Mutating a nanobody against ApaG

The starting design is a 116-residue nanobody modelled against strands and loops of the ApaG protein from Asticcacaulis.

Target sequence: MPYQHTSHGITVSVEVDYVPQEESGHDDRYLWAYHITLINGSDEVVQLKTRHWDIMDGLGRVQVVEGPGVVGEVPILRPGQAYTYSSGCPLPTPSGSMGGYYMFERDDGVALRVKIPDFSLDLPDIRRVLN

Starting design: QVQLVESGGGLVQPRGSLRLSCAASGFTFSIFAMSWYRQAPGKEREMVSTIHSGDGSTNYSDSVKGRFTISRDNAKNTVYLHMNSLKPEDTAVYYCNAEDALRSPWGQGTQVTVSS

Co-folded model of the target and the binder:
């Protein structure tokens, strides 16, 4: 089920998948891929400027990550345009959550806070394979 | 742990070429967008190029479009930057980075020096 939220006519959609991986080390034992779609449903040209993530692990520990752009880019969205990117989140626990916001800027310099819907990082349903 | 090791830099004449490599370990390389950044003395680190994990689409800063090509080899956990038609203003330390939700550590970088 995709997670979705609209702020100032800009819609953020998230899809998330668990990524099974070889044991790699100590701090990235569980990995999820997330897929973001940004759609500008407003009448304004906007540019994504920064991201803010609140990342919570299965023990309730919160890590905040901020930075310019997404995947090294600061996309400009004209009315009706979409932008899609994917990335990943490693956690030391088999569950957690992510959420936060992007800061966009309109052509006139007005800053817009655009919510990223909270989404769960869960293991796939592995209810027992009975023998 | 996450480790990024850049290599392939050196001293090159203007209009020359270099290929940079970035060996990645400690994470599932294939799901992350990978980027090259550079930092010249006295300047801020700037994005040079990004290659996406999904469709493999690429993006370049205006200063390098048409001259640089980013590529990746997921089987070798390596991202490359092929640099052609080098100019003195390309002189910098070049870094790769994984574009993940968490802050990936920076590697030590590799020095590219374009002489006149």
């Amino acid at each position: 089920m995709p997670y979705q939220h609209t702020s100032h006519g800009i819609t953020v959609s998230v899809e998330v998948d668990y990524v099974p991986q070889e044991e790699s080390g100590h701090d990235d034992r569980y990995l999820w891929a997330y897929h973001i779609t940004l759609i500008n449903g407003s009448d304004e040209v906007v540019q994504l400027k920064t991201r803010h993530w609140d990342i919570m692990d299965g023990l309730g520990r919160v890590q905040v990550v901020e930075g310019p752009g997404v995947v090294g880019e600061v996309p400009i969205l004209r009315p009706g345009q979409a932008y899609t990117y994917s990335s990943g989140c490693p956690l030391p626990t088999p569950s957690g959550s992510m959420g936060g916001y992007y800061m966009f800027e309109r052509d006139d310099g007005v800053a817009l806070r655009v919510k990223i819907p909270d989404f769960s990082l869960d293991l796939p349903d592995i209810r027992r394979v009975l023998n | 742990q996450v480790q990024l090791v850049e290599s392939g830099g050196g001293l090159v004449q203007p209009r020359g070429s270099l290929r940079l490599s970035c060996a990645a370990s400690g994470f599932t390389f294939s799901i992350f967008a990978m980027s090259w950044y550079r930092q010249a003395p006295g300047k801020e680190r700037e994005m040079v190029s990004t290659i996406h994990s999904g469709d493999g689409s690429t993006n370049y800063s205006d200063s390098v479009k048409g001259r640089f090509t980013i590529s990746r080899d997921n089987a070798k956990n390596t991202v490359y930057l092929h640099m052609n038609s080098l100019k003195p203003e390309d002189t910098a330390v070049y870094y790769c980075n994984a574009e993940d939700a968490l802050r990936s550590p920076w590697g030590q970088g590799t020095q590219v020096t374009v002489s006149s």

Numbering is sequential along each chain, not by an antibody scheme. All structures and effects on binding described here are computed predictions, not laboratory measurements.

In the binder's CDR1, Ile31 and Phe32 rest on target Leu31, and Ala33 on target Val71. In CDR2, Thr50 hydrogen-bonds to the backbone of that valine, and His52 to target Glu73. CDR3 places Glu99, Ala101 and Leu102 along the target strand from Ser87 to Pro90.

1. F32Q/A33Y/S35W is predicted to weaken binding greatly. Binder Phe32 originally lies against target Leu31 and Gly88, while the small Ala33 and Ser35 face target Val71. The variant cannot be placed reliably, so its contacts are unknown, though two new aromatic rings may crowd that valine. The starting design remains the running best.

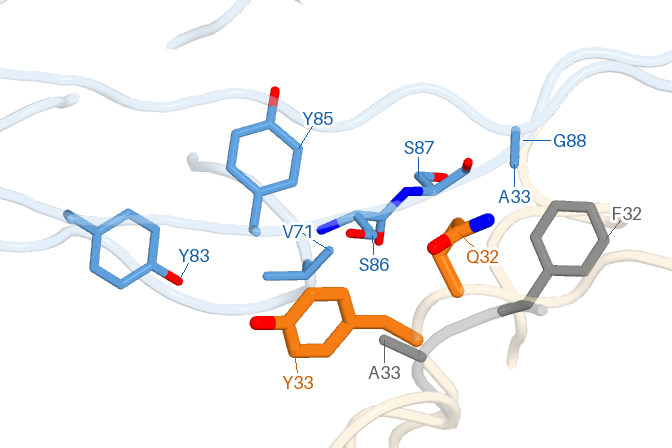
F32Q/A33Y laid onto the earlier pose near target Val71, Tyr85 and Gly88, with old side chains gray, new ones orange and target residues blue. Only one of the repeated predictions is pictured each time, with dashes for its possible hydrogen bonds; a bond that most other predictions lack is treated as absent in the text.

2. I31V/N59A is predicted to be beneficial and becomes the running best. Binder Val31 keeps target Val19 and Leu31 and adds target Ala33, while Ala59 still meets target Glu73. Binder Ala101 loses a backbone hydrogen bond, but Thr50 and His52 settle against target Val71, and Glu99 gains a salt bridge to target Arg51. The smaller side chains may together permit a closer fit.

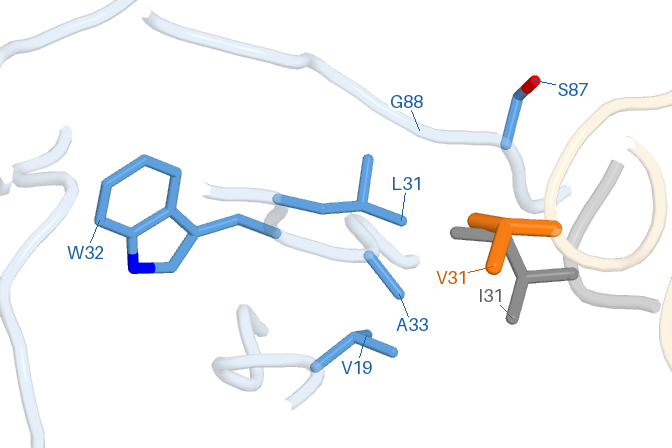
I31V beside target Val19, Leu31 and Ala33.

3. F27W/E99D/L102K is predicted to be neutral and is not kept. Binder Trp27 reaches target Gln21 and Leu31, and Lys102 pairs with target Asp28 while staying on Pro90. However, the shorter Asp99 loses the salt bridge to target Arg51, and binder Asp100 lets go of target Val71. Gains and losses plausibly cancel.

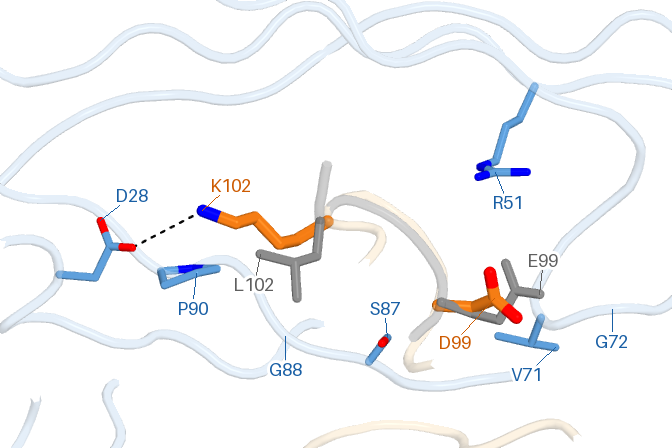
E99D/L102K with target Asp28, Arg51, Val71 and Pro90.

4. For D100Y/R103I, the prediction is weaker binding. In the running best, binder Asp100 forms a salt bridge with target Arg51 and hydrogen bonds with target Tyr34, Trp53 and Tyr85. The bulky, uncharged tyrosine only grazes the surface, and Ile103 loses the arginine's contact with target Gln63. Losing the polar network is a likely cost.

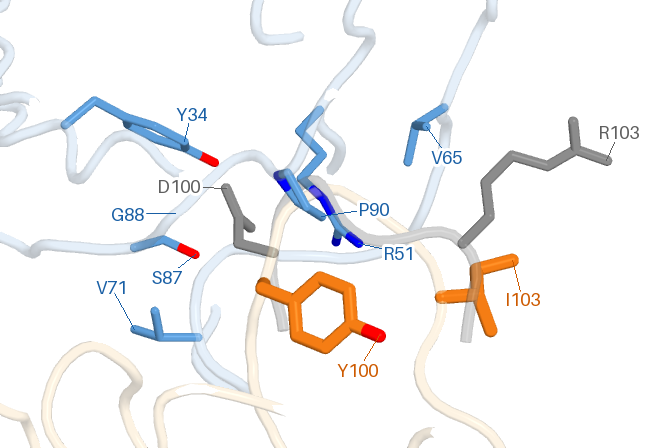
D100Y/R103I near target Tyr34, Arg51 and Val71.

5. D100L/R103L is predicted to be deleterious. Binder Leu100 cannot make the aspartate's side-chain bonds and rests on target Gly88, while Leu103 has no lasting contact. The nanobody shifts, and its Glu99 separates from target Arg51. Hydrophobic bulk appears to be a poor substitute for those polar interactions.

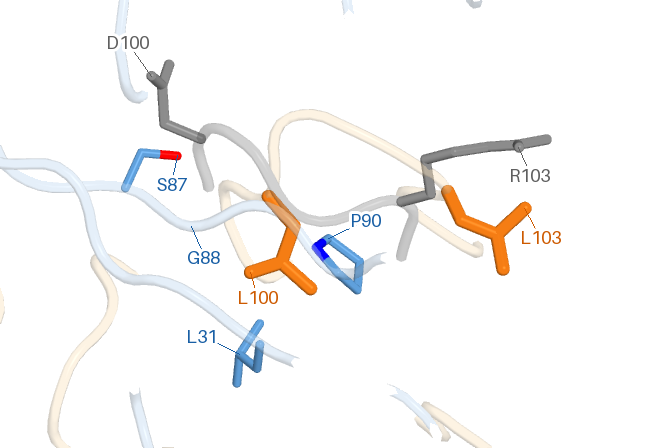
D100L/R103L near target Ser87, Gly88 and Pro90, with the old binder laid onto the new pose.

6. Binding is predicted to weaken with E99V/R103Y. Binder Val99 gives up the glutamate's contacts with target Arg51, Val71 and Ser87, and Tyr103 leaves target Gln63 to brush Pro90. Binder Asp100 also loses hydrogen bonds. Valine's lack of charge and reach could explain this, though neither mutation is tested alone.

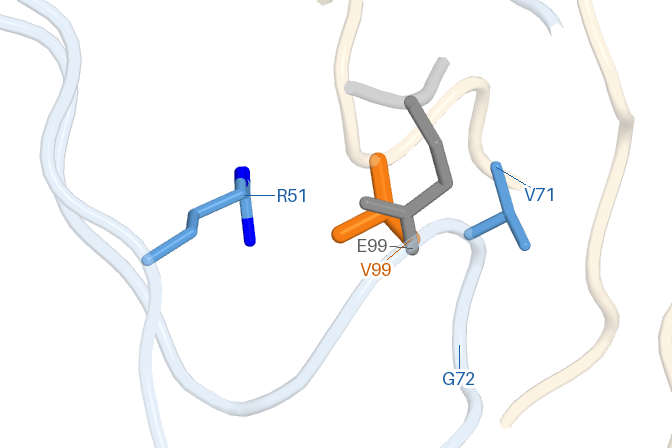
E99V with target Arg51, Val71 and Gly72.

7. S35K/T50N is predicted to weaken binding. Binder Lys35, like the serine, only skims target Val71 and Gly72. Asn50 keeps the hydrogen bond to the target Val71 backbone and adds one to Glu73, but lacks the threonine's packing. Binder Asp100 also detaches from that valine, suggesting a poorer fit around the loop.

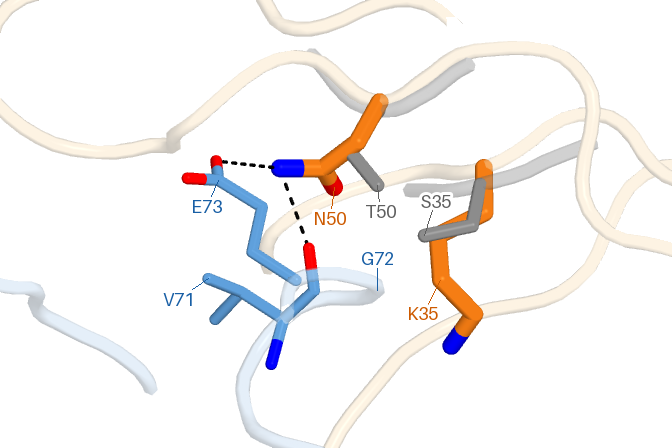
S35K/T50N beside target Val71, Gly72 and Glu73.

8. The predicted effect of F32H/D100E is deleterious. Binder His32 retains target Gly88 but loses Leu31 and Pro90. Glu100 preserves much of the aspartate's network, yet its neighbours suffer: Glu99 loses its salt bridge and Ala101 leaves target Trp53. Either the reduced CDR1 packing or the longer acid could be responsible.

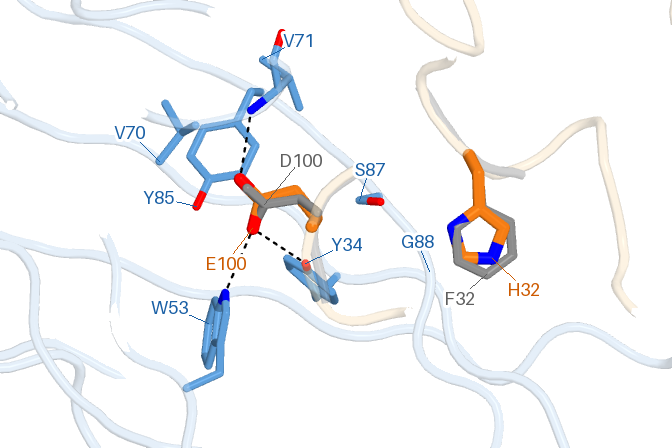
F32H/D100E with target Tyr34, Trp53, Val71 and Gly88.

9. V31P/A59Y/D100Q is predicted to be strongly deleterious. Binder Pro31 holds only target Val19, and Tyr59 gains no partner beyond target Glu73. Uncharged Gln100 abandons the polar network for target Gly88 and Pro90. The pose shifts and binder Glu99 loses its salt bridge, so disruption of both CDR1 and CDR3 probably contributes.

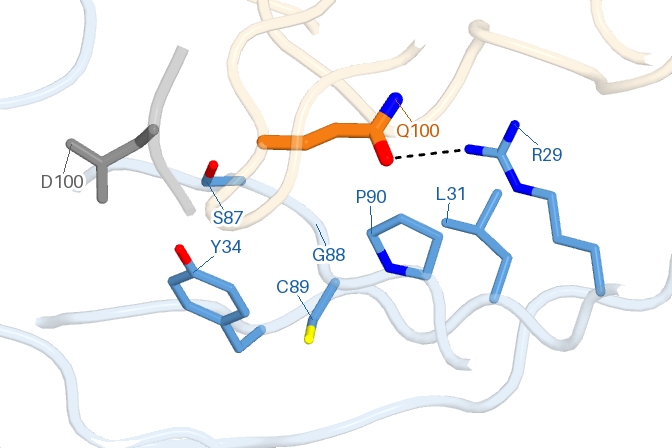
D100Q near target Tyr34, Gly88 and Pro90.

10. F32Y/R103D is predicted to strengthen binding, and both mutations join the running best. Binder Tyr32 keeps target Gly88 but loses Leu31 and Pro90, and Asp103 only grazes target Gln63, where the arginine packed. The salt bridge from binder Glu99 also disappears. These contacts do not explain the improvement.

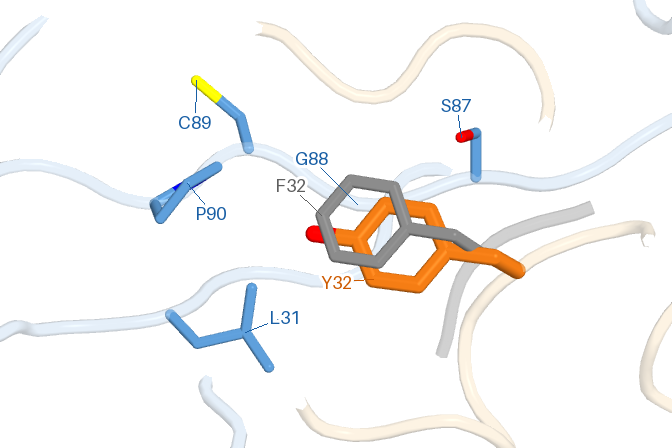
F32Y beside target Leu31, Gly88 and Pro90.

11. With V31I/A59N/A101P, predicted binding weakens sharply. Two mutations restore starting residues: binder Ile31 trades target Ala33 for Leu31, and Asn59 stays on target Glu73. Binder Thr50 stops packing against target Val71, and Pro101, like the alanine, makes only glancing contacts. Undoing variant 2 likely hurts, and proline may also constrain CDR3.

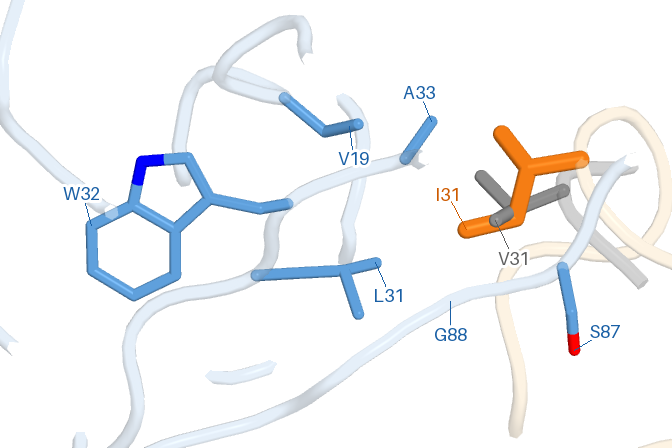
V31I with target Val19, Leu31 and Ala33.

12. V31S/H52W/A101L is predicted to weaken binding greatly. No reliable pose emerges. The mutations remove binder Val31, which rests on target Ala33, and binder His52, which hydrogen-bonds to target Glu73. Either loss, or the tryptophan's bulk, could matter, and the leucine cannot be judged separately.

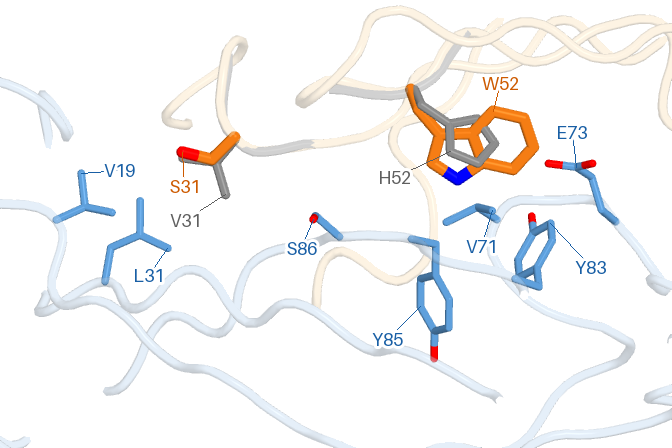
V31S/H52W laid onto the earlier pose near target Val19, Leu31, Glu73 and Tyr85.

13. S35I/A101I/D103N is predicted to be beneficial and becomes the running best. Where binder Ala101 merely brushes target Ser87, Ile101 nestles among target Tyr34, Trp53, Ile55, Val65, Cys89 and Met98. Binder Ile35 packs against target Val71 and Gly72, while Asn103 has no stable partner and Leu102 eases off target Pro90. Filling the largely hydrophobic pocket is the likeliest reason, although the three mutations arrive together.

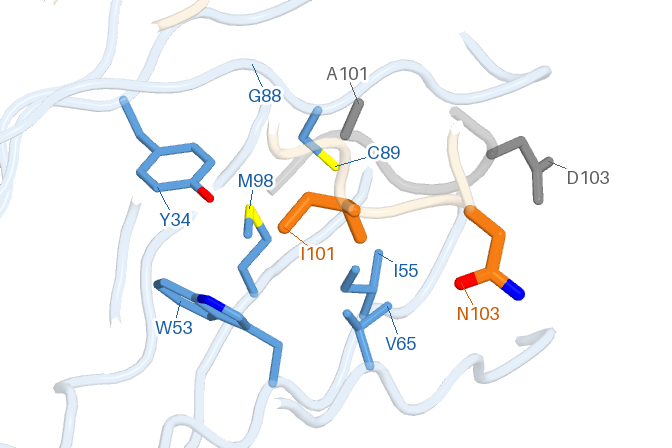
A101I/D103N with target Tyr34, Trp53, Ile55, Val65, Cys89 and Met98.

14. I35S/D100L leaves predicted binding about unchanged and is not carried forward. Binder Ser35 replaces the isoleucine's packing with a hydrogen bond to the target Val71 backbone. By now binder Asp100 only skims target Val65 and Gly88, and Leu100 makes no steady contact. Unlike in variant 5, there is apparently no network left to lose.

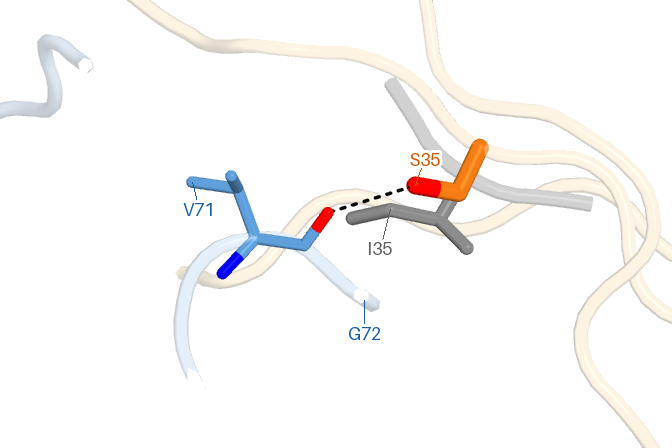
I35S beside target Val71 and Gly72.

15. I35S/D55S is predicted to be deleterious. Binder Ser35 hardly reaches target Val71 here, and binder position 55 has no consistent contact before or after. Lost packing at 35 might contribute, but the same mutation is tolerated in variant 14, so the cause is unclear.

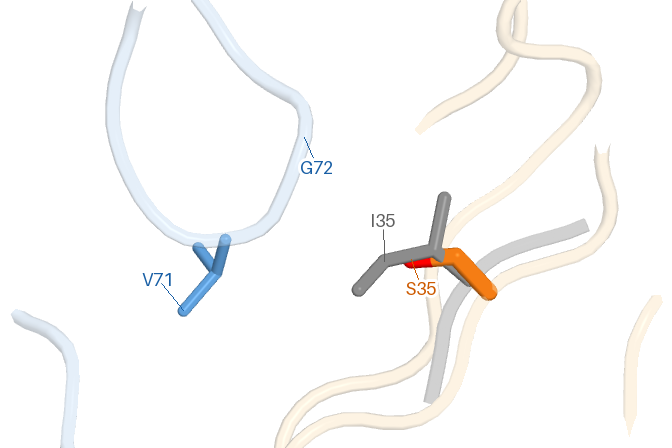
I35S and the target loop residues Val71 and Gly72.

16. I35S/D55S/D100L is predicted to be neutral, and the running best stands. Binder Ser35 and Thr50 lose packing against target Val71, while Ser55 and Leu100 find no steady partner. Adding D100L seems to offset the penalty of variant 15, for reasons the contacts do not show.

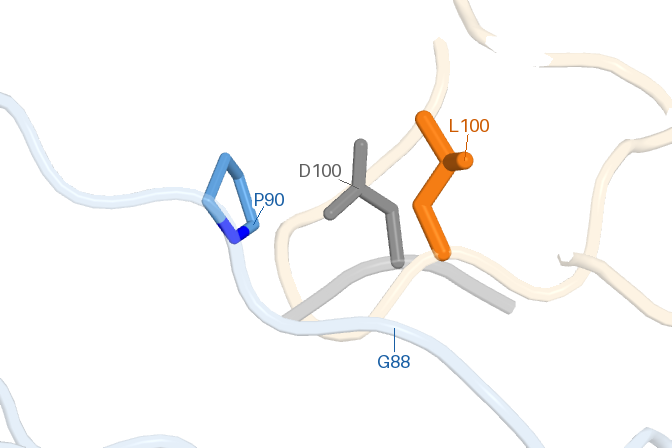
D100L near target Gly88 and Pro90.

17. T50V/I101D/L102F is predicted to weaken binding. Binder Asp101 exchanges the isoleucine's pocket contacts for a hydrogen bond to target Tyr34. Val50, lacking a hydroxyl, loses the bond to target Val71 and leans on Glu73. Binder Phe102 gains packing on target Pro90, apparently too little to compensate for those losses.

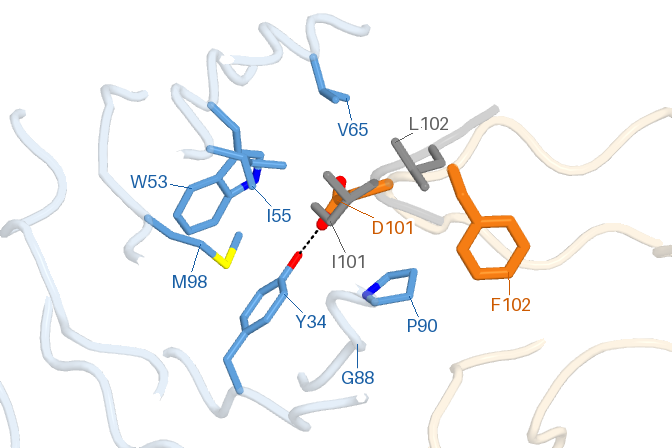
I101D/L102F with target Tyr34, Trp53, Ile55 and Pro90.

The overall best is variant 13, which carries I31V/F32Y/S35I/N59A/A101I/R103N relative to the start. It has a confidently modelled interface and is predicted to bind far more strongly than the starting design.

Final design: QVQLVESGGGLVQPRGSLRLSCAASGFTFSVYAMIWYRQAPGKEREMVSTIHSGDGSTAYSDSVKGRFTISRDNAKNTVYLHMNSLKPEDTAVYYCNAEDILNSPWGQGTQVTVSS

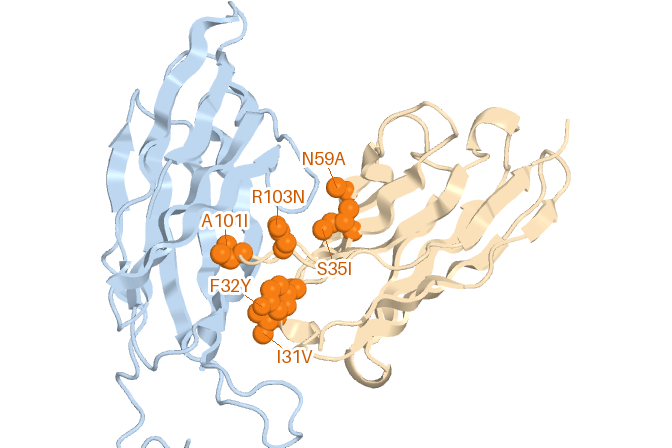
The final complex, with the target pale blue, the binder pale orange and side chains that differ from the start as orange spheres.

Against ApaG, the predictions favor a hydrophobic side chain such as isoleucine at binder position 101, filling the pocket around target Trp53. Nearby, binder Glu99 has the length and charge to reach target Arg51. The target's Val71 to Glu73 loop suits small binder residues at 33 and 59 and hydrogen bonding from Thr50 and His52. Binder Ile35 adds packing there, though serine is sometimes tolerated. In CDR1, the favored designs carry a compact valine at 31 and phenylalanine or tyrosine at 32.

The predictions disfavor replacing binder Asp100 while it holds its polar network, although leucine is tolerated once that network is gone. They also disfavor combinations that put large aromatics at binder positions 33, 35 or 52, proline at 31 or 101, or an acid in the hydrophobic pocket. Each of these cautions rests on mutations made in groups.